# Tuning a minibinder against arsenate reductase ArsC

The target is arsenate reductase ArsC from the Terrabacteria group.

Target sequence: MKPKVAFICVHNSCRSQMAEAISKVIASDVFEAYSAGTALKPAINPSAVAVIADKYQLDMNKTQYSKLIETLPAIDIVITMGCNVSCPTLACRHREDWGLEDPTGQSLDAFEGTMNEIEAKVKNLMHRIQRQELL

Starting binder: QQNLTPRQQELYDEIYETEQFIAGYKFILKKFGKNEDYESVKNAKKMLPKTKKLLKKLKKELAAA

Predicted starting complex, target first:
Amino acid sequence: MKPKVAFICVHNSCRSQMAEAISKVIASDVFEAYSAGTALKPAINPSAVAVIADKYQLDMNKTQYSKLIETLPAIDIVITMGCNVSCPTLACRHREDWGLEDPTGQSLDAFEGTMNEIEAKVKNLMHRIQRQELL
Amino acid sequence: QQNLTPRQQELYDEIYETEQFIAGYKFILKKFGKNEDYESVKNAKKMLPKTKKLLKKLKKELAAA
């Protein structure tokens, strides 16, 4: 059974949404990807939508939405995008923080940079799960 | 830079973020706008005028602050 991974940030609008989308494209055979937040914004950030659509031909507004952590199933691995004291503790078997800068309010180039950084971290996470290093 | 009040700082930050949202919606419409079934295109068409209206409101508030 594939482990369940949740990507968490405060608003579930940028970084965590991109991580869910990228994971669904490149890691779906390895883990089930979810994302959530603690204080939602009503929409996925349009710059995040734009860069994901451009690179992966994926329409995040069709396949994803902002949701609260309380709506998630039981999660095996929790990844926080770079939030500290404002991110709640979610029960899980493994937790790590990716320390990504919040691209909100920045240019499309910043969102592309964050997207590419997330892809690299998802690839690393996939390999560690496949090698049974985390669970 | 002069000493900004907390309200003035908040307005500058909101204006900058709102401008970036507008740029994102415009990019979606420019690149994908002919795809009538694309949910992000529908969303951008709906949200772009609302976000432009918000930007005008914020700029008026900053001018009065």
């Amino acid at each position: 059974m594939k482990p369940k991974v949740a990507f968490i940030c405060v608003h579930n609008s940028c970084r965590s949404q991109m991580a869910e989308a990228i994971s669904k494209v490149i890691a779906s055979d390895v883990f089930e990807a979810y994302s959530a937040g603690t204080a939602l914004k009503p929409a996925i950030n349009p710059s995040a939508v734009a860069v994901i659509a451009d690179k992966y031909q994926l329409d995040m507004n069709k396949t994803q939405y902002s949701k609260l952590i309380e709506t998630l199933p039981a999660i095996d691995i929790v990844i926080t995008m770079g939030c500290n004291v404002s991110c709640p503790t979610l029960a899980c078997r493994h937790r790590e923080d990716w320390g990504l800068e919040d691209p909100t309010g920045q240019s499309l180039d910043a969102f592309e940079g964050t997207m590419n950084e997330i892809e690299a971290k998802v690839k690393n996470l996939m390999h560690r799960i496949q090698r049974q290093e985390l669970l | 830079q002069q000493n900004l009040t907390p309200r003035q700082q908040e307005l500058y930050d909101e204006i900058y973020e709102t401008e970036q949202f507008i740029a994102g919606y415009k990019f979606i419409l420019k690149k994908f706008g002919k795809n009538e079934d694309y949910e992000s295109v529908k969303n951008a068409k709906k949200m772009l005028p609302k976000t432009k209206k918000l930007l005008k409101k914020l700029k008026k508030e900053l001018a009065a602050a």

Every structure here, and every gain, loss or tie, is a computational estimate rather than a measurement.

## The binder's two interface helices

What does Phe21→His/Glu39→Lys do to the starting binder, our first template?

Result: The calculation disfavors the pair. In the template, Phe21 rests against the target's Asn45 and Pro46, while Glu39 lies against its Asn61 and Lys62. The variant cannot be placed reliably. Repulsion between the new lysine and Lys62 is plausible, but either mutation could be responsible.

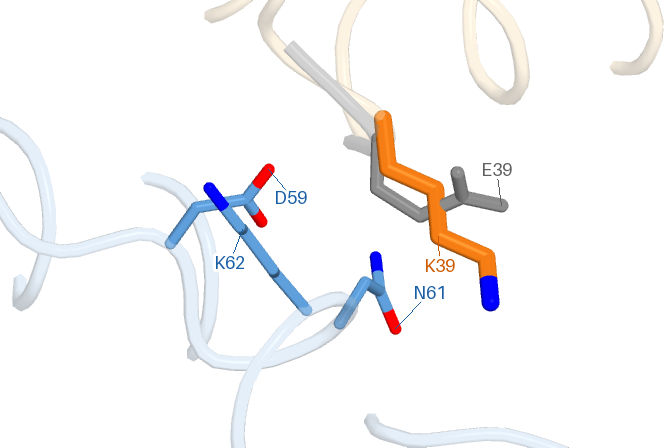
Glu39→Lys beside target Asp59, Asn61 and Lys62, with the old side chain gray, the new one orange and target residues blue. Here and below, any dashes link polar atoms that lie close in one sampled model; the text follows the consensus of the predictions, so the two can differ.

How does Gly24→Ala, in the first helix, fare?

Result: It is strongly favored and becomes the template. Glycine only grazes the target's Pro46 and Ser47, whereas alanine sits snugly against both. The methyl group probably fills a small gap and steadies the helix, outweighing losses elsewhere that include binder Glu17's salt bridge to target Lys41.

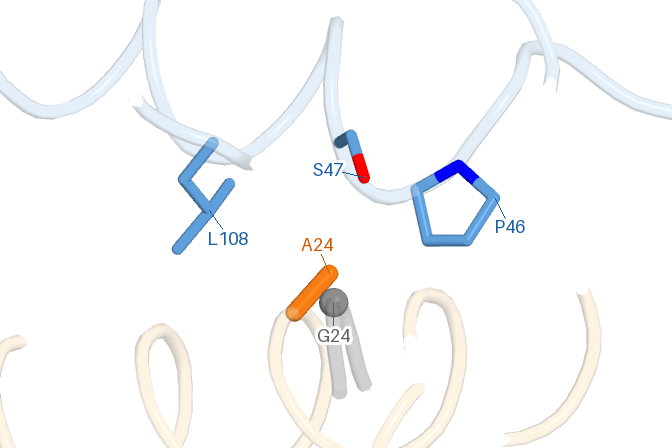
Gly24→Ala with target Pro46, Ser47 and Leu108.

What about adding a hydroxyl farther along that helix, with Phe32→Tyr?

Result: This mutation is strongly disfavored. Phenylalanine leans on target Ala53 and Asp54. Tyrosine hydrogen-bonds to the target's Gln57 and Ala53 backbone but leaves Asp54, and binder Ala24 loses target Ser47. The new bonds may come at the expense of fit.

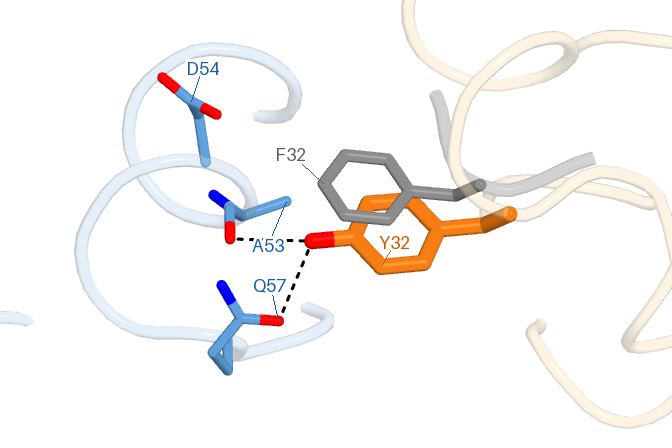
Phe32→Tyr with target Ala53, Asp54 and Gln57.

Does shortening an acid in the second helix, Glu39→Asp, matter?

Result: The calculation is indifferent, so Glu39 stays. Aspartate keeps the backbone hydrogen bond to target Asp59 and the contacts with Asn61 and Lys62. It also brings its negative charge near Asp59, at no evident net cost.

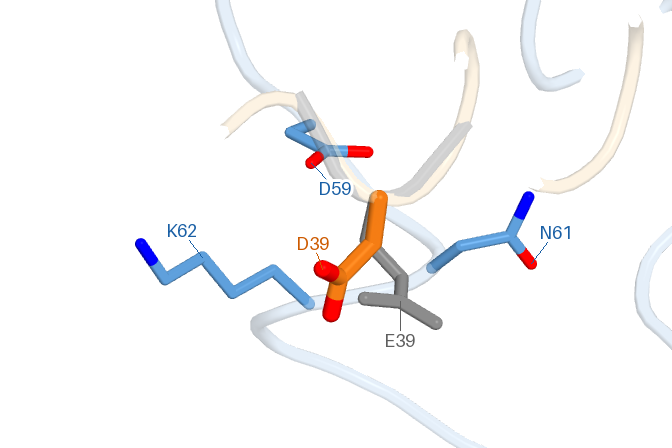
Glu39→Asp with target Asp59, Asn61 and Lys62.

## Along the face of the first helix

What happens with Glu17→Arg/Phe27→Arg?

Result: Together they are disfavored. Position 17 still touches target Gly105. Arg27 keeps phenylalanine's contacts with target Ala50, Asp54 and Leu108 and adds salt bridges to Asp54 and Glu112. However, binder Lys31 loses its own bridge to Asp54, suggesting competition for that acid.

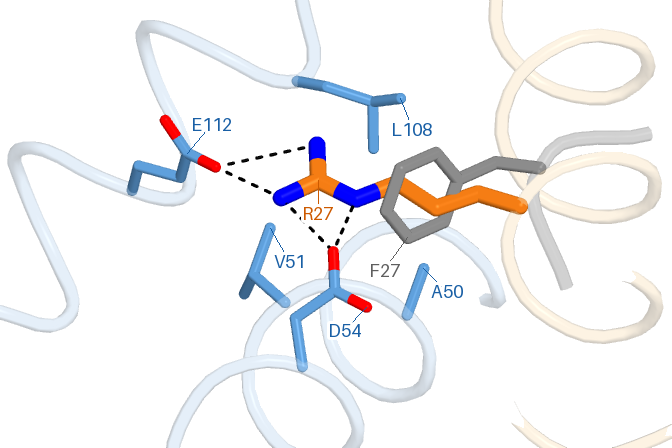
Phe27→Arg among target Ala50, Val51, Asp54, Leu108 and Glu112.

What if two aromatic rings go, with Tyr16→Met/Phe21→Ala?

Result: The calculation favors this pair, and both mutations enter the template. Position 16 skims target Gly105 before and after, while Ala21 gives up most of the contact with target Pro46. Binder Glu17 and Gln20 now reach target Thr104 and Gly105, respectively. Less bulk may let the helix settle, though neither mutation can take sole credit.

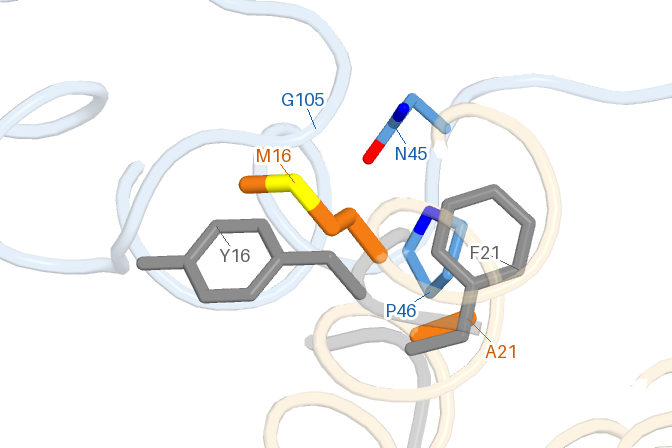
Tyr16→Met/Phe21→Ala with target Asn45, Pro46 and Gly105.

## Opposite the target's Ala53 and Asp54

How does the binder respond to Lys31→Gln/Phe32→Pro?

Result: The combination is heavily disfavored, and no dependable bound structure emerges. Glutamine lacks the charge for Lys31's salt bridge to target Asp54. Proline removes the ring that covered Ala53 and Asp54, and may also distort the binder's helix.

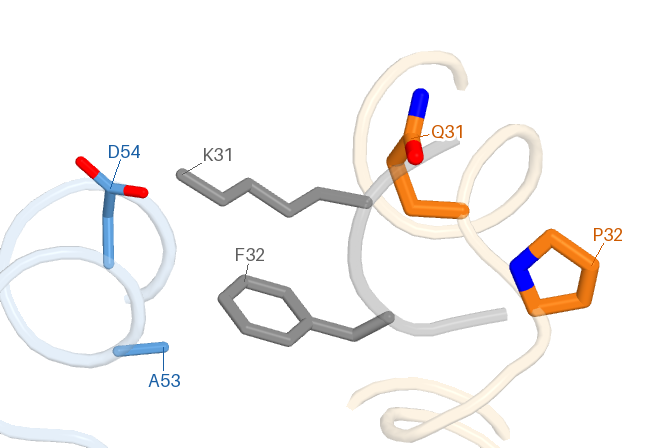
Lys31→Gln/Phe32→Pro opposite target Ala53 and Asp54.

Can a flexible hydrophobic chain, Phe32→Met, stand in for the ring?

Result: Methionine is disfavored by the calculation. It still meets target Ala53 but no longer Asp54, so a flat ring may cover this stretch of helix better.

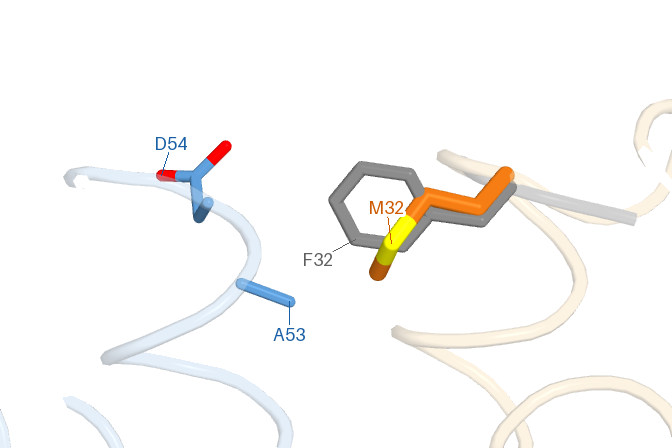
Phe32→Met beside target Ala53 and Asp54.

How does Phe32→Tyr do now that the template carries Met16 and Ala21?

Result: It is disfavored, though less sharply than before. Tyrosine hydrogen-bonds to the target backbone at Ala53 and Asp54, and binder Tyr38 does so at Leu58. Yet binder positions 27 and 32 both stop packing against Asp54, which may matter more.

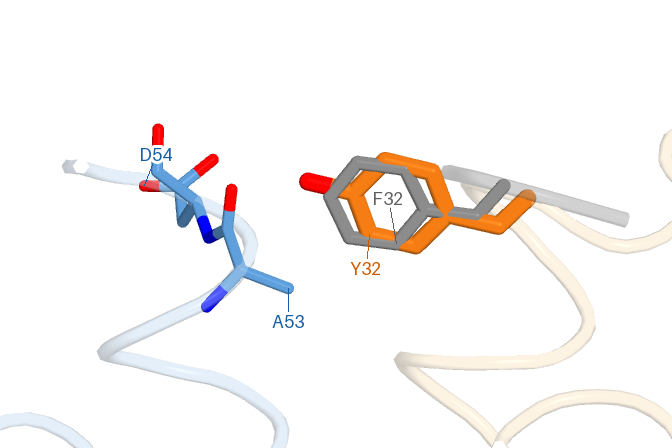
Phe32→Tyr beside target Ala53 and Asp54.

## Facing the target's loops

What comes of neutralizing two acids with Glu17→Ala/Glu39→Asn?

Result: The calculation disfavors this round. Asn39 preserves the old contacts and adds a hydrogen bond to the backbone of target Asn61. Ala17 loses target Thr104 and hardly reaches Gly105. That looks like the likelier cost, but the round does not separate the two mutations.

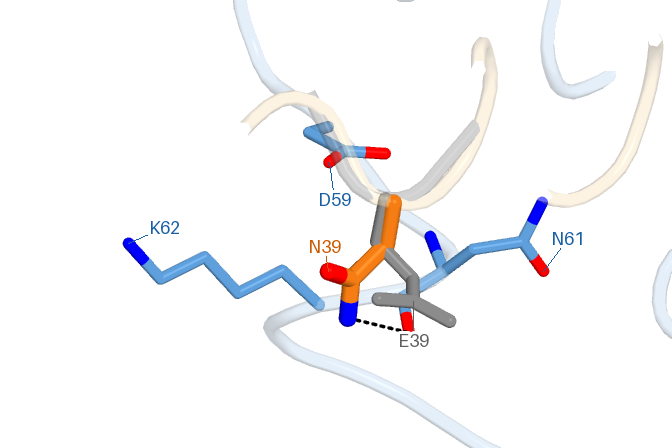
Glu39→Asn with target Asp59, Asn61 and Lys62.

And Glu17→Asp alone, which keeps the charge?

Result: It is disfavored. The shorter side chain only brushes target Thr104 and Gly105, where glutamate made firm contact. Reach seems to count here, since charge alone does not suffice.

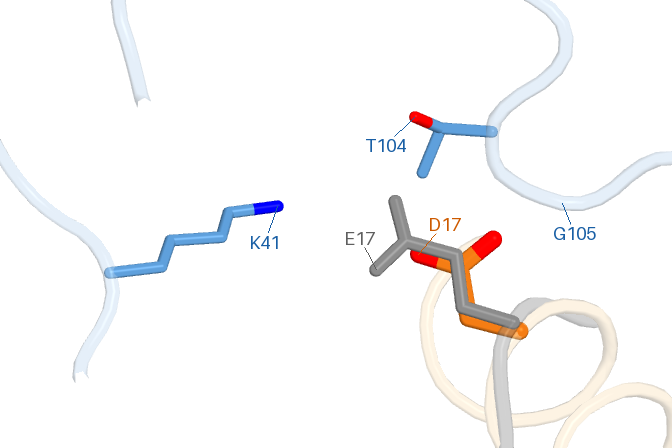
Glu17→Asp with target Lys41, Thr104 and Gly105.

What does Ser40→Glu do in the second helix?

Result: Glutamate is strongly disfavored. Serine hydrogen-bonds to target Asp59 and Asn61, and its backbone also bonds to Asp59. The variant's placement is uncertain, but a longer, acidic side chain would probably crowd this loop and repel Asp59.

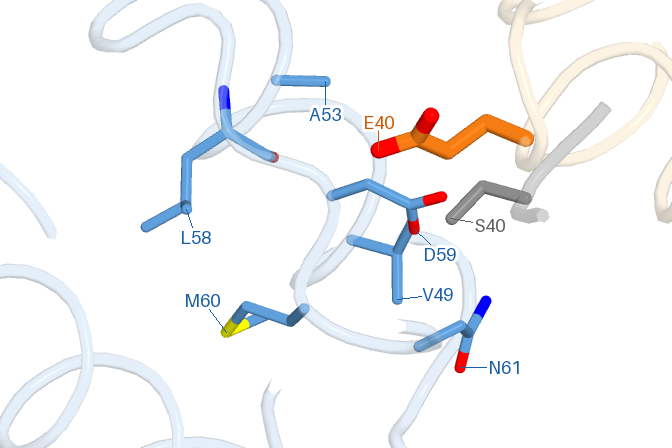
Ser40→Glu among target Val49, Ala53, Leu58, Asp59, Met60 and Asn61.

## Around the target helix from Pro46 to Asp54

How is an acid received in the first helix, with Phe32→Asp?

Result: It is disfavored by a wide margin. The ring's contacts with target Ala53 and Asp54 vanish, aspartate finds no lasting partner, and the binder docks differently. Lost hydrophobic surface and repulsion from Asp54 could both contribute.

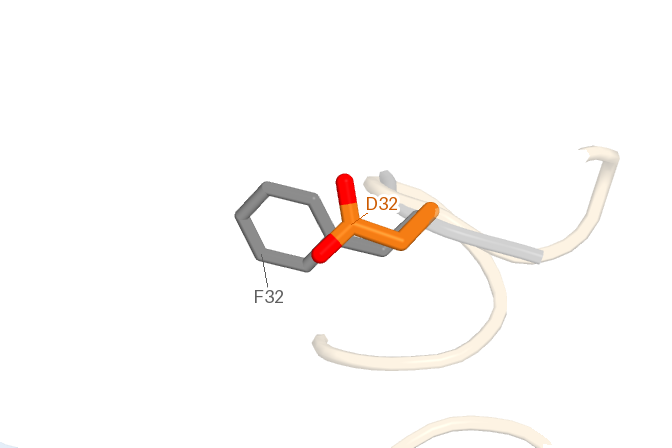
Phe32→Asp, with the old binder laid onto the new pose and no target residue near enough to draw.

What about a polar amide, Ala24→Asn?

Result: The calculation strongly disfavors it and settles on no trustworthy pose. Alanine fits closely against target Pro46 and Ser47, so asparagine probably lacks room, and burying its amide may be costly too.

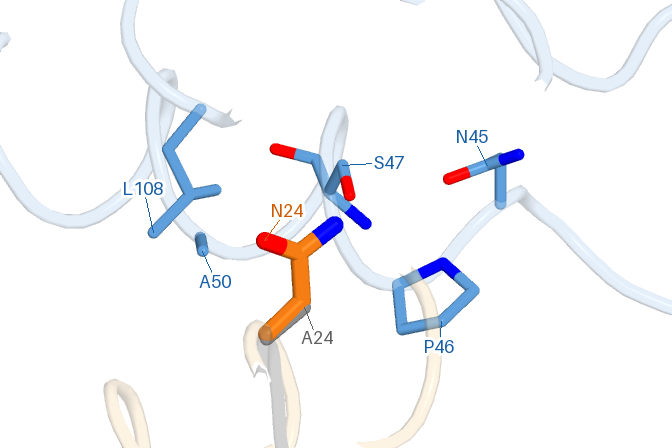
Ala24→Asn laid onto the earlier pose, with target Asn45, Pro46, Ser47, Ala50 and Leu108.

How does Ala23→Val/Tyr38→Met, spanning the first helix and the following loop, turn out?

Result: The pair is favored and becomes the template. Ala23 had no consistent partner, whereas valine reaches target Leu108. Met38 lies against target Asp59, as tyrosine did. The new hydrophobic contact is an appealing explanation, but neither mutation is tested alone.

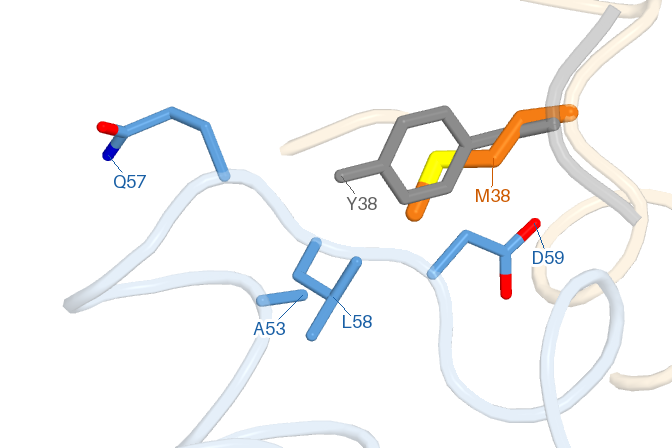
Tyr38→Met with target Ala53, Gln57, Leu58 and Asp59.

What does Tyr25→Asn/Phe32→Tyr do to this template?

Result: It is disfavored by the calculation. Asn25 still touches target Pro46, and Tyr32 again hydrogen-bonds to the target backbone at Ala53 and Asp54. Meanwhile, binder Val23 loses target Leu108 and binder Lys31 packs less closely with Asp54, hinting at a shifted helix.

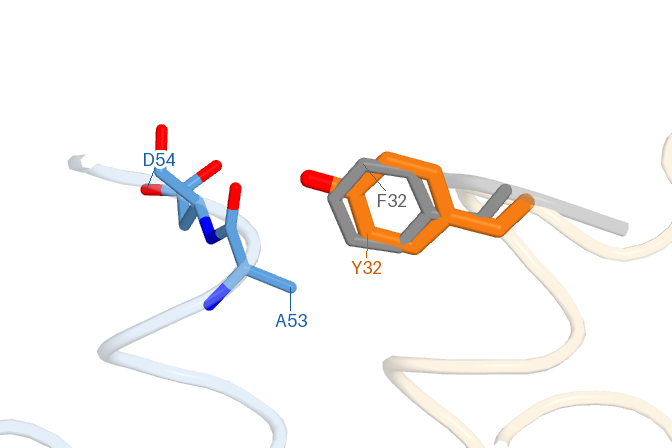
Phe32→Tyr next to target Ala53 and Asp54.

What follows from two hydrophobic swaps, Ala24→Met/Phe32→Leu?

Result: They are strongly disfavored. Ala24 had nestled against target Pro46 and Ser47, and Phe32 against Ala53, but this variant has no reliable binding mode. Crowding at position 24 would agree with the asparagine round, although leucine may share the blame.

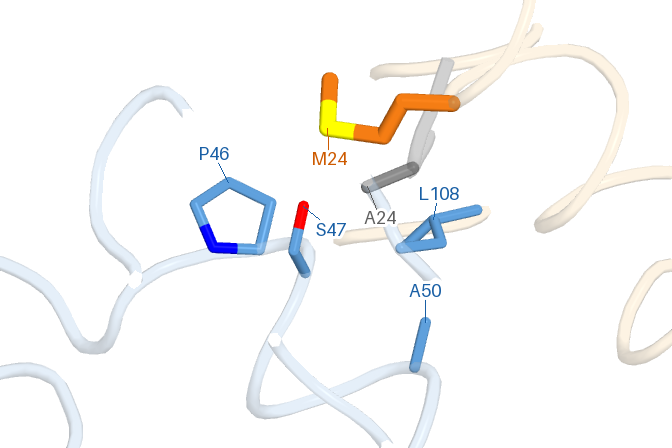
Ala24→Met with target Pro46, Ser47, Ala50 and Leu108.

Does removing a methyl group, Ala21→Gly, make a difference?

Result: It is neither favored nor disfavored, and Ala21 stays. Both residues merely graze target Pro46, so there is probably little to lose. Binder Lys31 loosens its packing against target Asp54 without an apparent penalty.

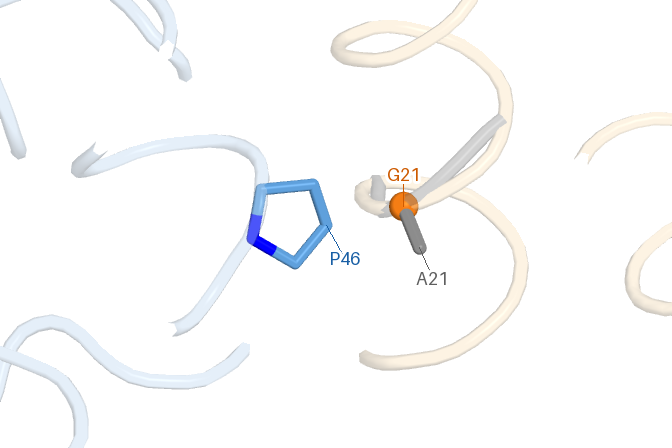
Ala21→Gly beside target Pro46.

## The whole interface

The best design carries Tyr16→Met/Phe21→Ala/Ala23→Val/Gly24→Ala/Tyr38→Met. The calculation strongly favors it over the start and predicts its interface with confidence, including the salt bridge from binder Glu17 to target Lys41.

Final binder: QQNLTPRQQELYDEIMETEQAIVAYKFILKKFGKNEDMESVKNAKKMLPKTKKLLKKLKKELAAA

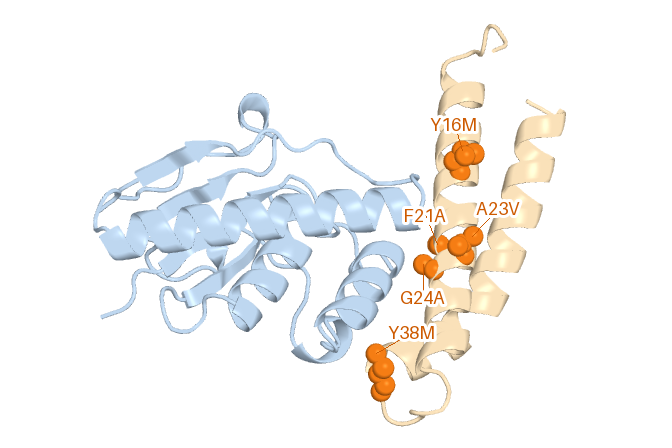
The final complex, with the target pale blue, the binder pale orange and side chains that differ from the start as orange spheres.

The predictions favor a binder helix that fits closely along the target from Pro46 to Asp54. Alanine at binder position 24 is the clearest gain, apparently filling a space too tight for larger residues. Around it, Tyr25, Phe27, Ile28 and Phe32 cover the target's Pro46, Val49, Ala50 and Ala53, and Lys31 pairs with Asp54. Binder Val23 and Phe27 give target Leu108 hydrophobic partners, while position 21 can be small.

At the target's loops, the favored binder has a long glutamate at 17 and a small, hydrogen-bonding serine at 40. Position 39 bonds through its backbone and accepts either acid, and methionine serves at 38.

The calculations argue against bulk at 24, a shorter side chain at 17, glutamate at 40 and every replacement tried for Phe32. Extra hydrogen bonds or salt bridges bring no predicted benefit in the variants that give up existing contacts along the way.